# Designing a nanobody against cytosine deaminase

Target, cytosine deaminase: MDSSAQPIRRIASNLLWTPGGIVRNPLLTLAPDGWVVAVGSCSDPDRLAATEFYAGLLVPDFPADYRTAFERLCRDSATPLPELLAQTVTPGGVLVVISGLDYESMRLTSRSQIRRL

Starting nanobody, numbered sequentially along the chain: EVQLVESGGGVVQPGGSLRLSCAASGFTISDYSMYWYRQAAGIERELIASIFRDGSTNYADSVKGRFTISRDNSENTMYLQMNSLRAEDTGLYYCVKLLFSARVVEVDDELLHWGQGTLVTVSS

Co-folded model of the target and the binder:
């Protein structure tokens, strides 16, 4: 395995969306090729890259044209975001974090923002 | 509704060969990392073979040189060819799919979709 040869990013957040459900308090390790390697610790790349924290919901496989996709999602603040994401994500997409949600209902609000990681 | 259906397990003598199949539905098998895991009685599950989106593969040291993972994208099916079988290869073999398209070598169970398993018994 070549996970220790290059700087590895460790990204933490409040929530991670997956097709199987929401995972709380995720810690993702990104490989040098930009792919997510693990959630949680695989014991660690020791002397590590600093852990970056982004408040919100991490979403893997988000469309690469993420600003356009996000704008479309924001037009439907009535449907819970996890339901919208199930029809939005695509294999080979990018990792984003979506912030400013109504976390009780998991819905987008007028203050919601997206950031590509 | 992702489904993974393993087949091809059975009883085989040491030194023998067996080919496992995993028929996938509900997704395109070449879009995701796919894995074979095995579990012997009383032992934690072991990742033994991986095939990634780009077709590259990885193997546990315990099976390297004896087992070959492959896939047939037109049949949406993954295979494990097992040669030179030994008693310690006895166990339940699982076909496993990563929930998202990233390349992942080590994963938590929460990120995996598991098949039901097919039993392989190596005994004389």

All structures here, and all judgments of whether a mutation helps or hinders binding, are computed rather than measured.

## Ser101Leu

What happens when Ser101 in the binder's CDR3 loop becomes leucine? By the model, this mutant is far less likely to bind than the starting design, which serves as the reference. Ser101 hydrogen-bonds to target Asp61 and the backbone of Gly92, and rests against Pro91. Leucine is bulkier and has no hydroxyl, which may explain why the mutant cannot be placed reliably.

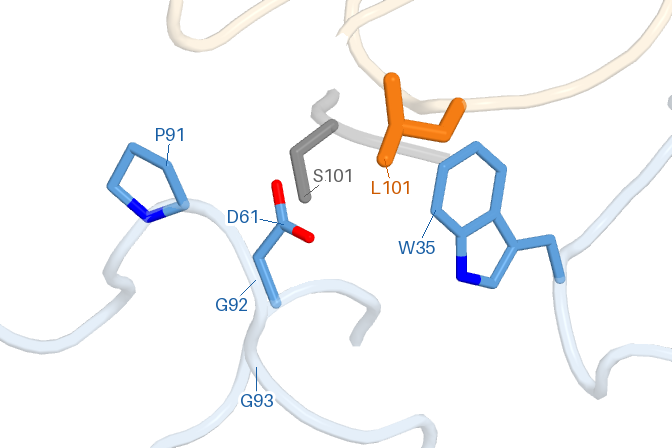
Ser101Leu is laid onto the earlier design's pose near target Asp61, Pro91 and Gly92, with the old side chain gray, the new one orange and target residues blue. Only one of the repeated predictions is pictured each time, with dashes for its possible hydrogen bonds; the text follows the consensus of the predictions, so the two can differ.

## Val104Pro

How does proline fare in place of Val104 in CDR3? Predicted binding becomes much less likely. The valine lies against target Val36 and Val37, whereas the mutant has no dependable pose. Proline restricts the backbone and lacks an amide hydrogen, so it probably distorts this stretch of the loop.

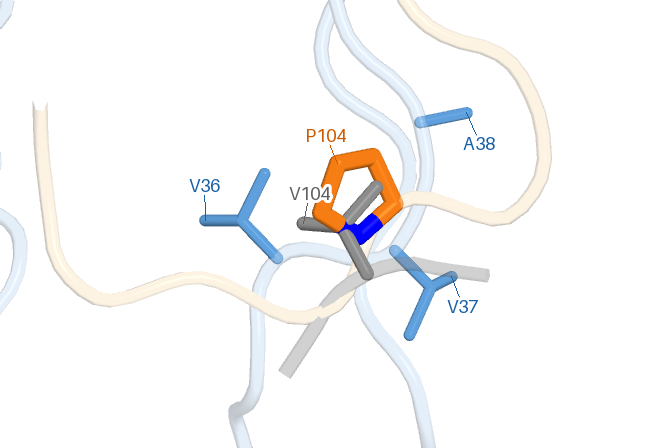
Val104Pro is shown with target Val36, Val37 and Ala38.

## Leu99Ile

What follows when Leu99 in CDR3 becomes its isomer, isoleucine? The model finds the mutant far less likely to bind. Leu99 only grazes target Thr18, Pro19 and Gly20, yet the mutant loses any well-defined placement. Such light contacts do not explain the drop, though branching closer to the backbone might alter the loop's shape.

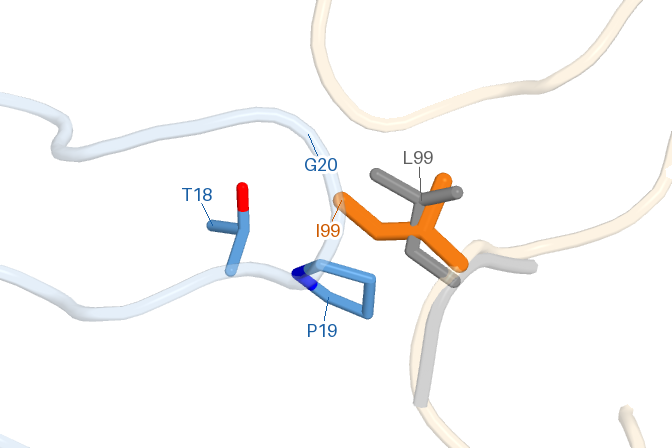
Leu99Ile appears beside target Thr18, Pro19 and Gly20.

## Glu110Phe and Leu111Phe

What do phenylalanines at CDR3 positions 110 and 111 do together? They make binding less likely in the model, so the starting design remains the reference. Glu110 only brushes target Val23, while Phe110 packs against Gly21 and Val23. Leu111 meets target Val39, while Phe111 also reaches Leu16, Thr18 and Val23.

Elsewhere, binder Phe100 gains contact with target Thr18, binder Arg103 gains a backbone hydrogen bond with target Val36, and binder Ser101 loses its packing against target Pro91. The contacts mostly grow, so they do not readily account for the decline.

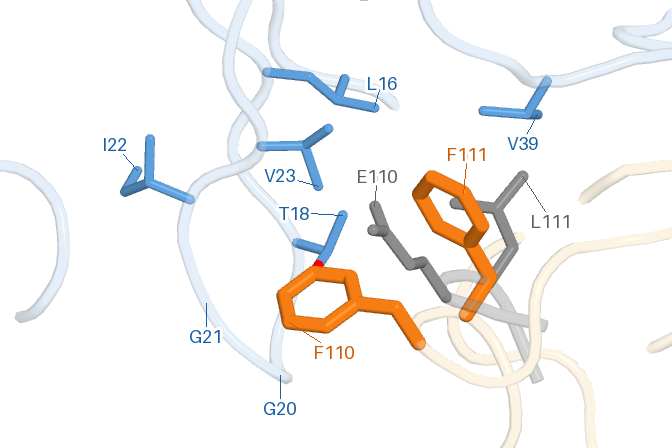
Glu110Phe and Leu111Phe are shown with target Leu16, Thr18, Gly21, Val23 and Val39.

## Arg103Lys

What if lysine stands in for Arg103 in CDR3? The mutant is computed to be about as likely to bind as the reference, and arginine stays. Arg103 lies against target Trp35, whereas lysine only skims Trp35 and Val36. Either long, positively charged side chain seems acceptable here.

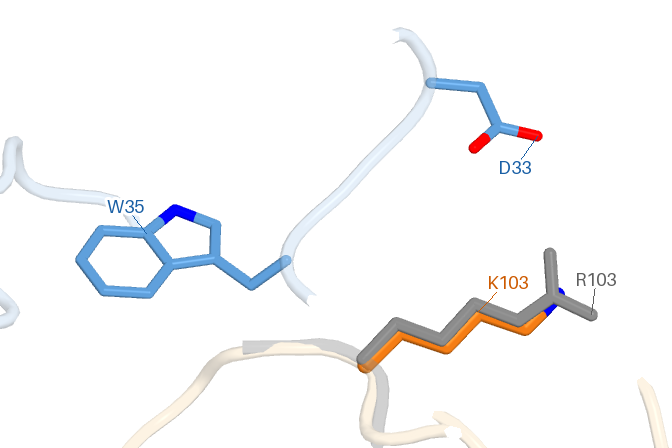
Arg103Lys is drawn with target Asp33 and Trp35.

## Arg53Thr and Leu111Phe

How does Arg53Thr in CDR2 combine with Leu111Phe in CDR3? This mutant is more likely to bind, by the model, and becomes the reference. Arg53 lightly touches target Trp35 and Gly92, and threonine keeps only the touch on Trp35. Phe111 again extends leucine's contact with target Val39 to Leu16, Thr18 and Val23, and the same gains and loss recur at binder Phe100, Arg103 and Ser101.

An aromatic ring plausibly suits this largely nonpolar patch, and the earlier pair may have suffered from Glu110Phe. Neither Arg53Thr nor Leu111Phe is tested alone, however, so the credit belongs to the combination.

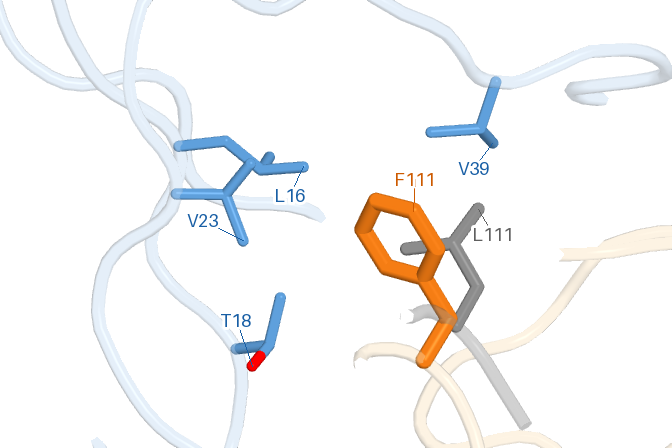
Leu111Phe is shown with target Leu16, Thr18, Val23 and Val39.

## Arg103Phe and Val104Tyr

What comes of putting phenylalanine at 103 and tyrosine at 104 in CDR3? The modelled chance of binding falls sharply. In the current reference, Arg103 forms a salt bridge with target Asp33, lies against Trp35 and shares a backbone hydrogen bond with Val36. Binder Val104 meets target Val37 and Ala38. The mutant has no reliable pose, perhaps through lost charge, added bulk or both.

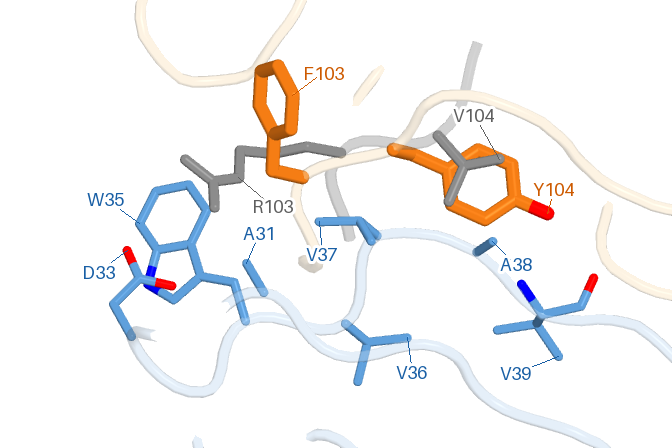
Arg103Phe and Val104Tyr appear with target Asp33, Trp35, Val36, Val37 and Ala38.

## Phe111Ala

What is the effect of alanine in place of Phe111 in CDR3? Binding is predicted to be far less likely. The ring covers target Leu16, Thr18, Val23 and Val39, while alanine scarcely reaches Val39. New backbone hydrogen bonds link binder Val105 to target Val37, and binder Glu106 and Asp108 to target Val39, but they apparently cannot make up for uncovering the nonpolar patch.

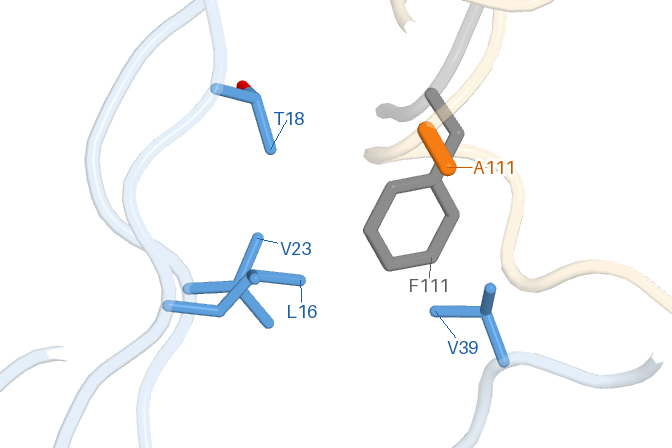
Phe111Ala is drawn with target Leu16, Thr18, Val23 and Val39.

## Glu106Gly

How does the design respond when Glu106 in CDR3 becomes glycine? The model rates it more likely to bind, and Gly106 joins the reference. Neither residue keeps a steady contact with the target, so contacts offer no explanation. Glycine's backbone freedom may help the loop settle.

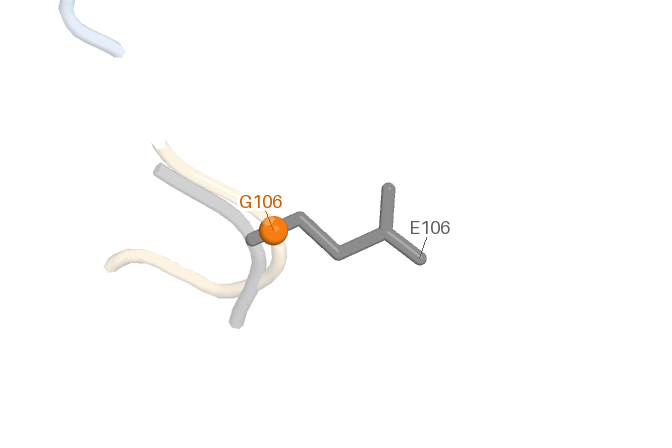
Glu106Gly is shown with no target residue close enough to be drawn.

## Thr53Trp and Phe111Thr

What happens with tryptophan at 53 in CDR2 and threonine at 111 in CDR3? The pair leaves the design much less likely to bind, according to the model. In the reference, Thr53 grazes target Trp35, and Phe111 covers target Thr18, Val23 and Val39. The mutant cannot be positioned with confidence. Loss of the ring would fit the Phe111Ala result, but the tryptophan may also contribute.

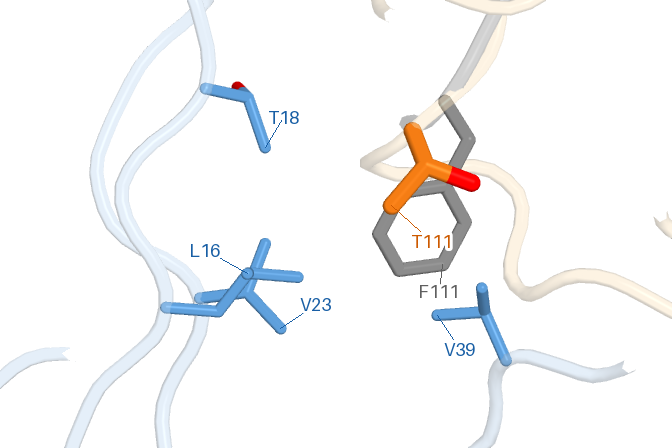
Phe111Thr appears with target Leu16, Thr18, Val23 and Val39.

## Tyr32Glu

How does glutamate compare with Tyr32 in CDR1? It makes predicted binding far less likely. Tyrosine rests against target Pro91, which glutamate hardly touches. Aromatic rings often pack well against proline, and a flexible, charged side chain is probably a poor substitute.

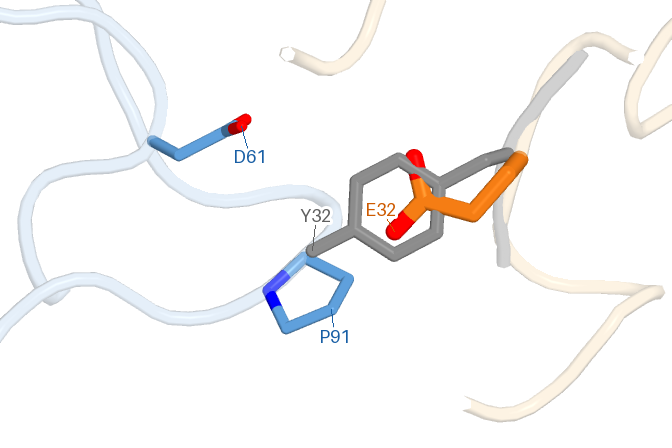
Tyr32Glu is shown beside target Asp61 and Pro91.

## Ser33Ala

What if Ser33 in CDR1 becomes alanine? By the model, the mutant is more likely to bind, so it is the new reference. Neither serine nor alanine makes a consistent target contact. Any benefit from removing the hydroxyl is presumably indirect, perhaps through packing within the nanobody.

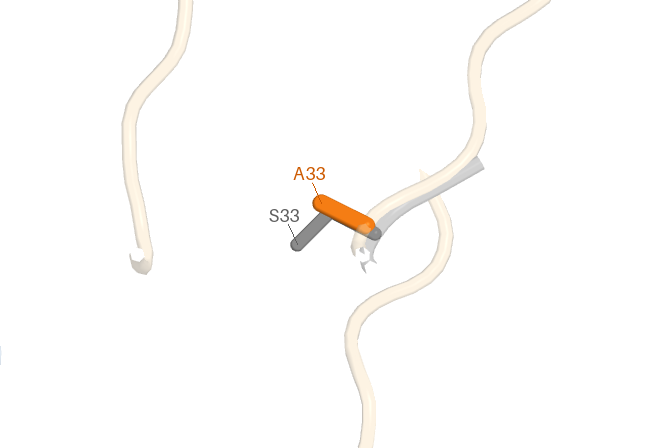
Ser33Ala is shown with no target residue near enough to include.

## Asp31Tyr

What does tyrosine do in place of Asp31 in CDR1? The computed likelihood of binding drops steeply. Both side chains lie against target Pro91, so the contacts leave the result unexplained. This position may favor aspartate's smaller size or its negative charge.

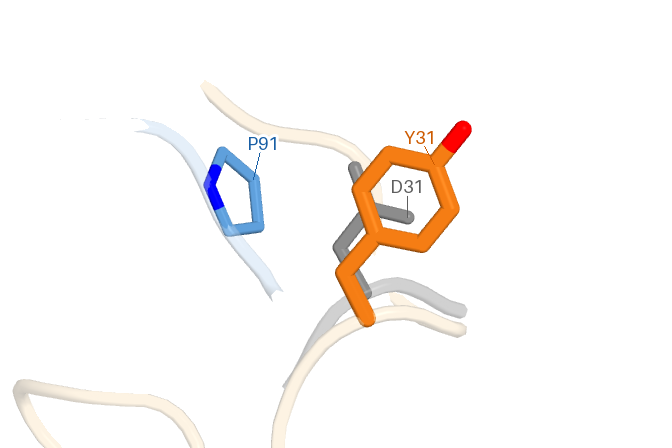
Asp31Tyr is drawn with target Pro91.

## Tyr32His and Thr53Trp

How do histidine at 32 in CDR1 and tryptophan at 53 in CDR2 fare together? The model judges this mutant far less likely to bind. The reference has Tyr32 against target Pro91 and Thr53 just touching target Trp35, while the mutant yields no trustworthy pose. Both mutants carrying Trp53 fare badly, but each also alters an aromatic contact, so the cause stays uncertain.

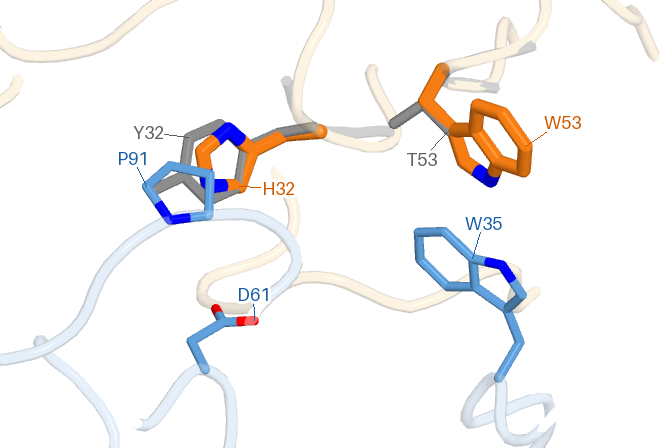
Tyr32His and Thr53Trp appear with target Trp35, Asp61 and Pro91.

## Tyr32Trp

What follows when Tyr32 in CDR1 becomes tryptophan? Binding becomes more likely in the model, and Trp32 is carried forward. Like tyrosine, it packs against target Pro91. Its broader ring system may cover the proline better, an inference that also fits the poor result with glutamate.

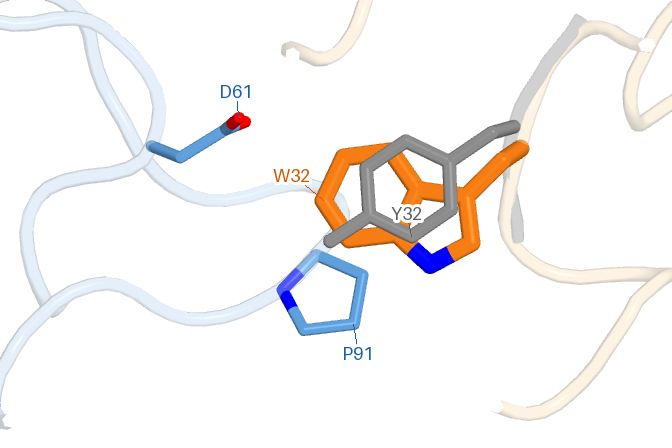
Tyr32Trp is shown beside target Asp61 and Pro91.

## Ser101Arg

How does arginine fare in place of Ser101 in CDR3? This mutant is predicted to be much less likely to bind. Serine now lies against target Trp35 and still hydrogen-bonds to Asp61 and the Gly92 backbone. With arginine, no convincing pose emerges, although its charge could in principle pair with target Asp61. Together with Ser101Leu, this suggests a site too tight for large side chains.

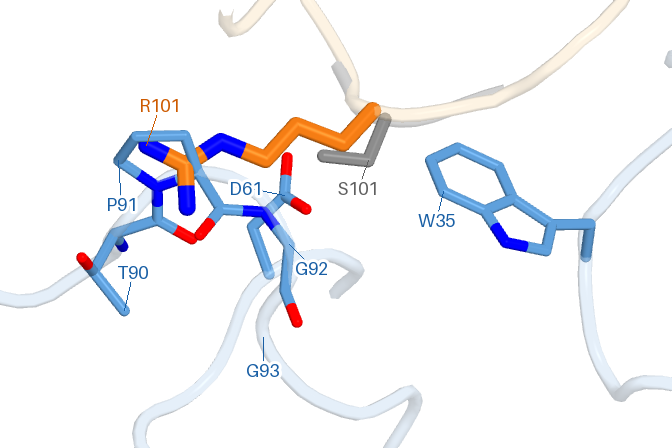
Ser101Arg is laid onto the earlier design's pose near target Trp35, Asp61, Pro91 and Gly92.

## Ala102Gly

What happens when Ala102 in CDR3 becomes glycine? The modelled likelihood of binding is essentially unchanged, and the reference keeps alanine. Ala102 packs against target Val36, whereas glycine only brushes Trp35 and Val36. Binder Phe100 picks up contact with target Val36, which may compensate, although it and binder Phe111 both lose their packing against target Thr18.

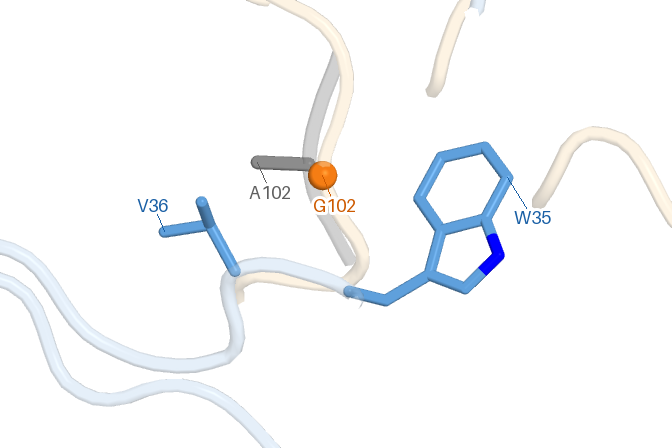
Ala102Gly is drawn with target Trp35 and Val36.

## The resulting design and what the target wants

The best design carries Tyr32Trp, Ser33Ala, Arg53Thr, Glu106Gly and Leu111Phe. By the model, it is far more likely to bind than the starting nanobody, and its interface is predicted with confidence.

Final sequence: EVQLVESGGGVVQPGGSLRLSCAASGFTISDWAMYWYRQAAGIERELIASIFTDGSTNYADSVKGRFTISRDNSENTMYLQMNSLRAEDTGLYYCVKLLFSARVVGVDDEFLHWGQGTLVTVSS

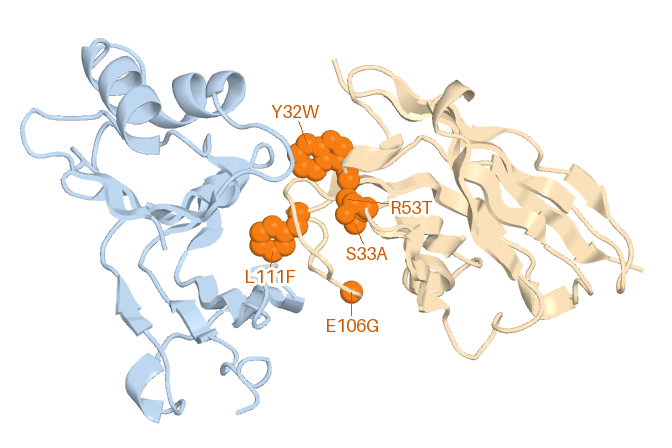
The whole final complex is shown with the target pale blue, the binder pale orange and the side chains that differ from the start as orange spheres.

The predictions favor an interface carried mainly by CDR3, with nonpolar packing around a few polar contacts. Binder position 101 suits a small hydrogen-bonding serine that engages target Asp61 and Gly92. Position 111 suits an aromatic ring spanning target Leu16, Thr18, Val23 and Val39, alongside binder Phe100 on target Thr18, Val39 and Pro60.

Between them, binder positions 102 to 104 follow the target from Trp35 to Ala38. The favored pattern is a small residue at 102, a long positive one at 103, where arginine pairs with target Asp33, and valine at 104. In CDR1, the predictions prefer aspartate at 31 and a large aromatic at 32, both against target Pro91. They also favor binder Ala33 and Gly106, which make no steady target contact, while Thr53 is supported only in combination with Phe111.

The changes to avoid in the binder, by these predictions, are large side chains at 101, proline at 104, isoleucine at 99, tyrosine at 31, glutamate at 32 and a small residue at 111. Aromatics at 103 and 104, phenylalanine at 110, histidine at 32 and tryptophan at 53 also call for caution, though each is seen only alongside another mutation.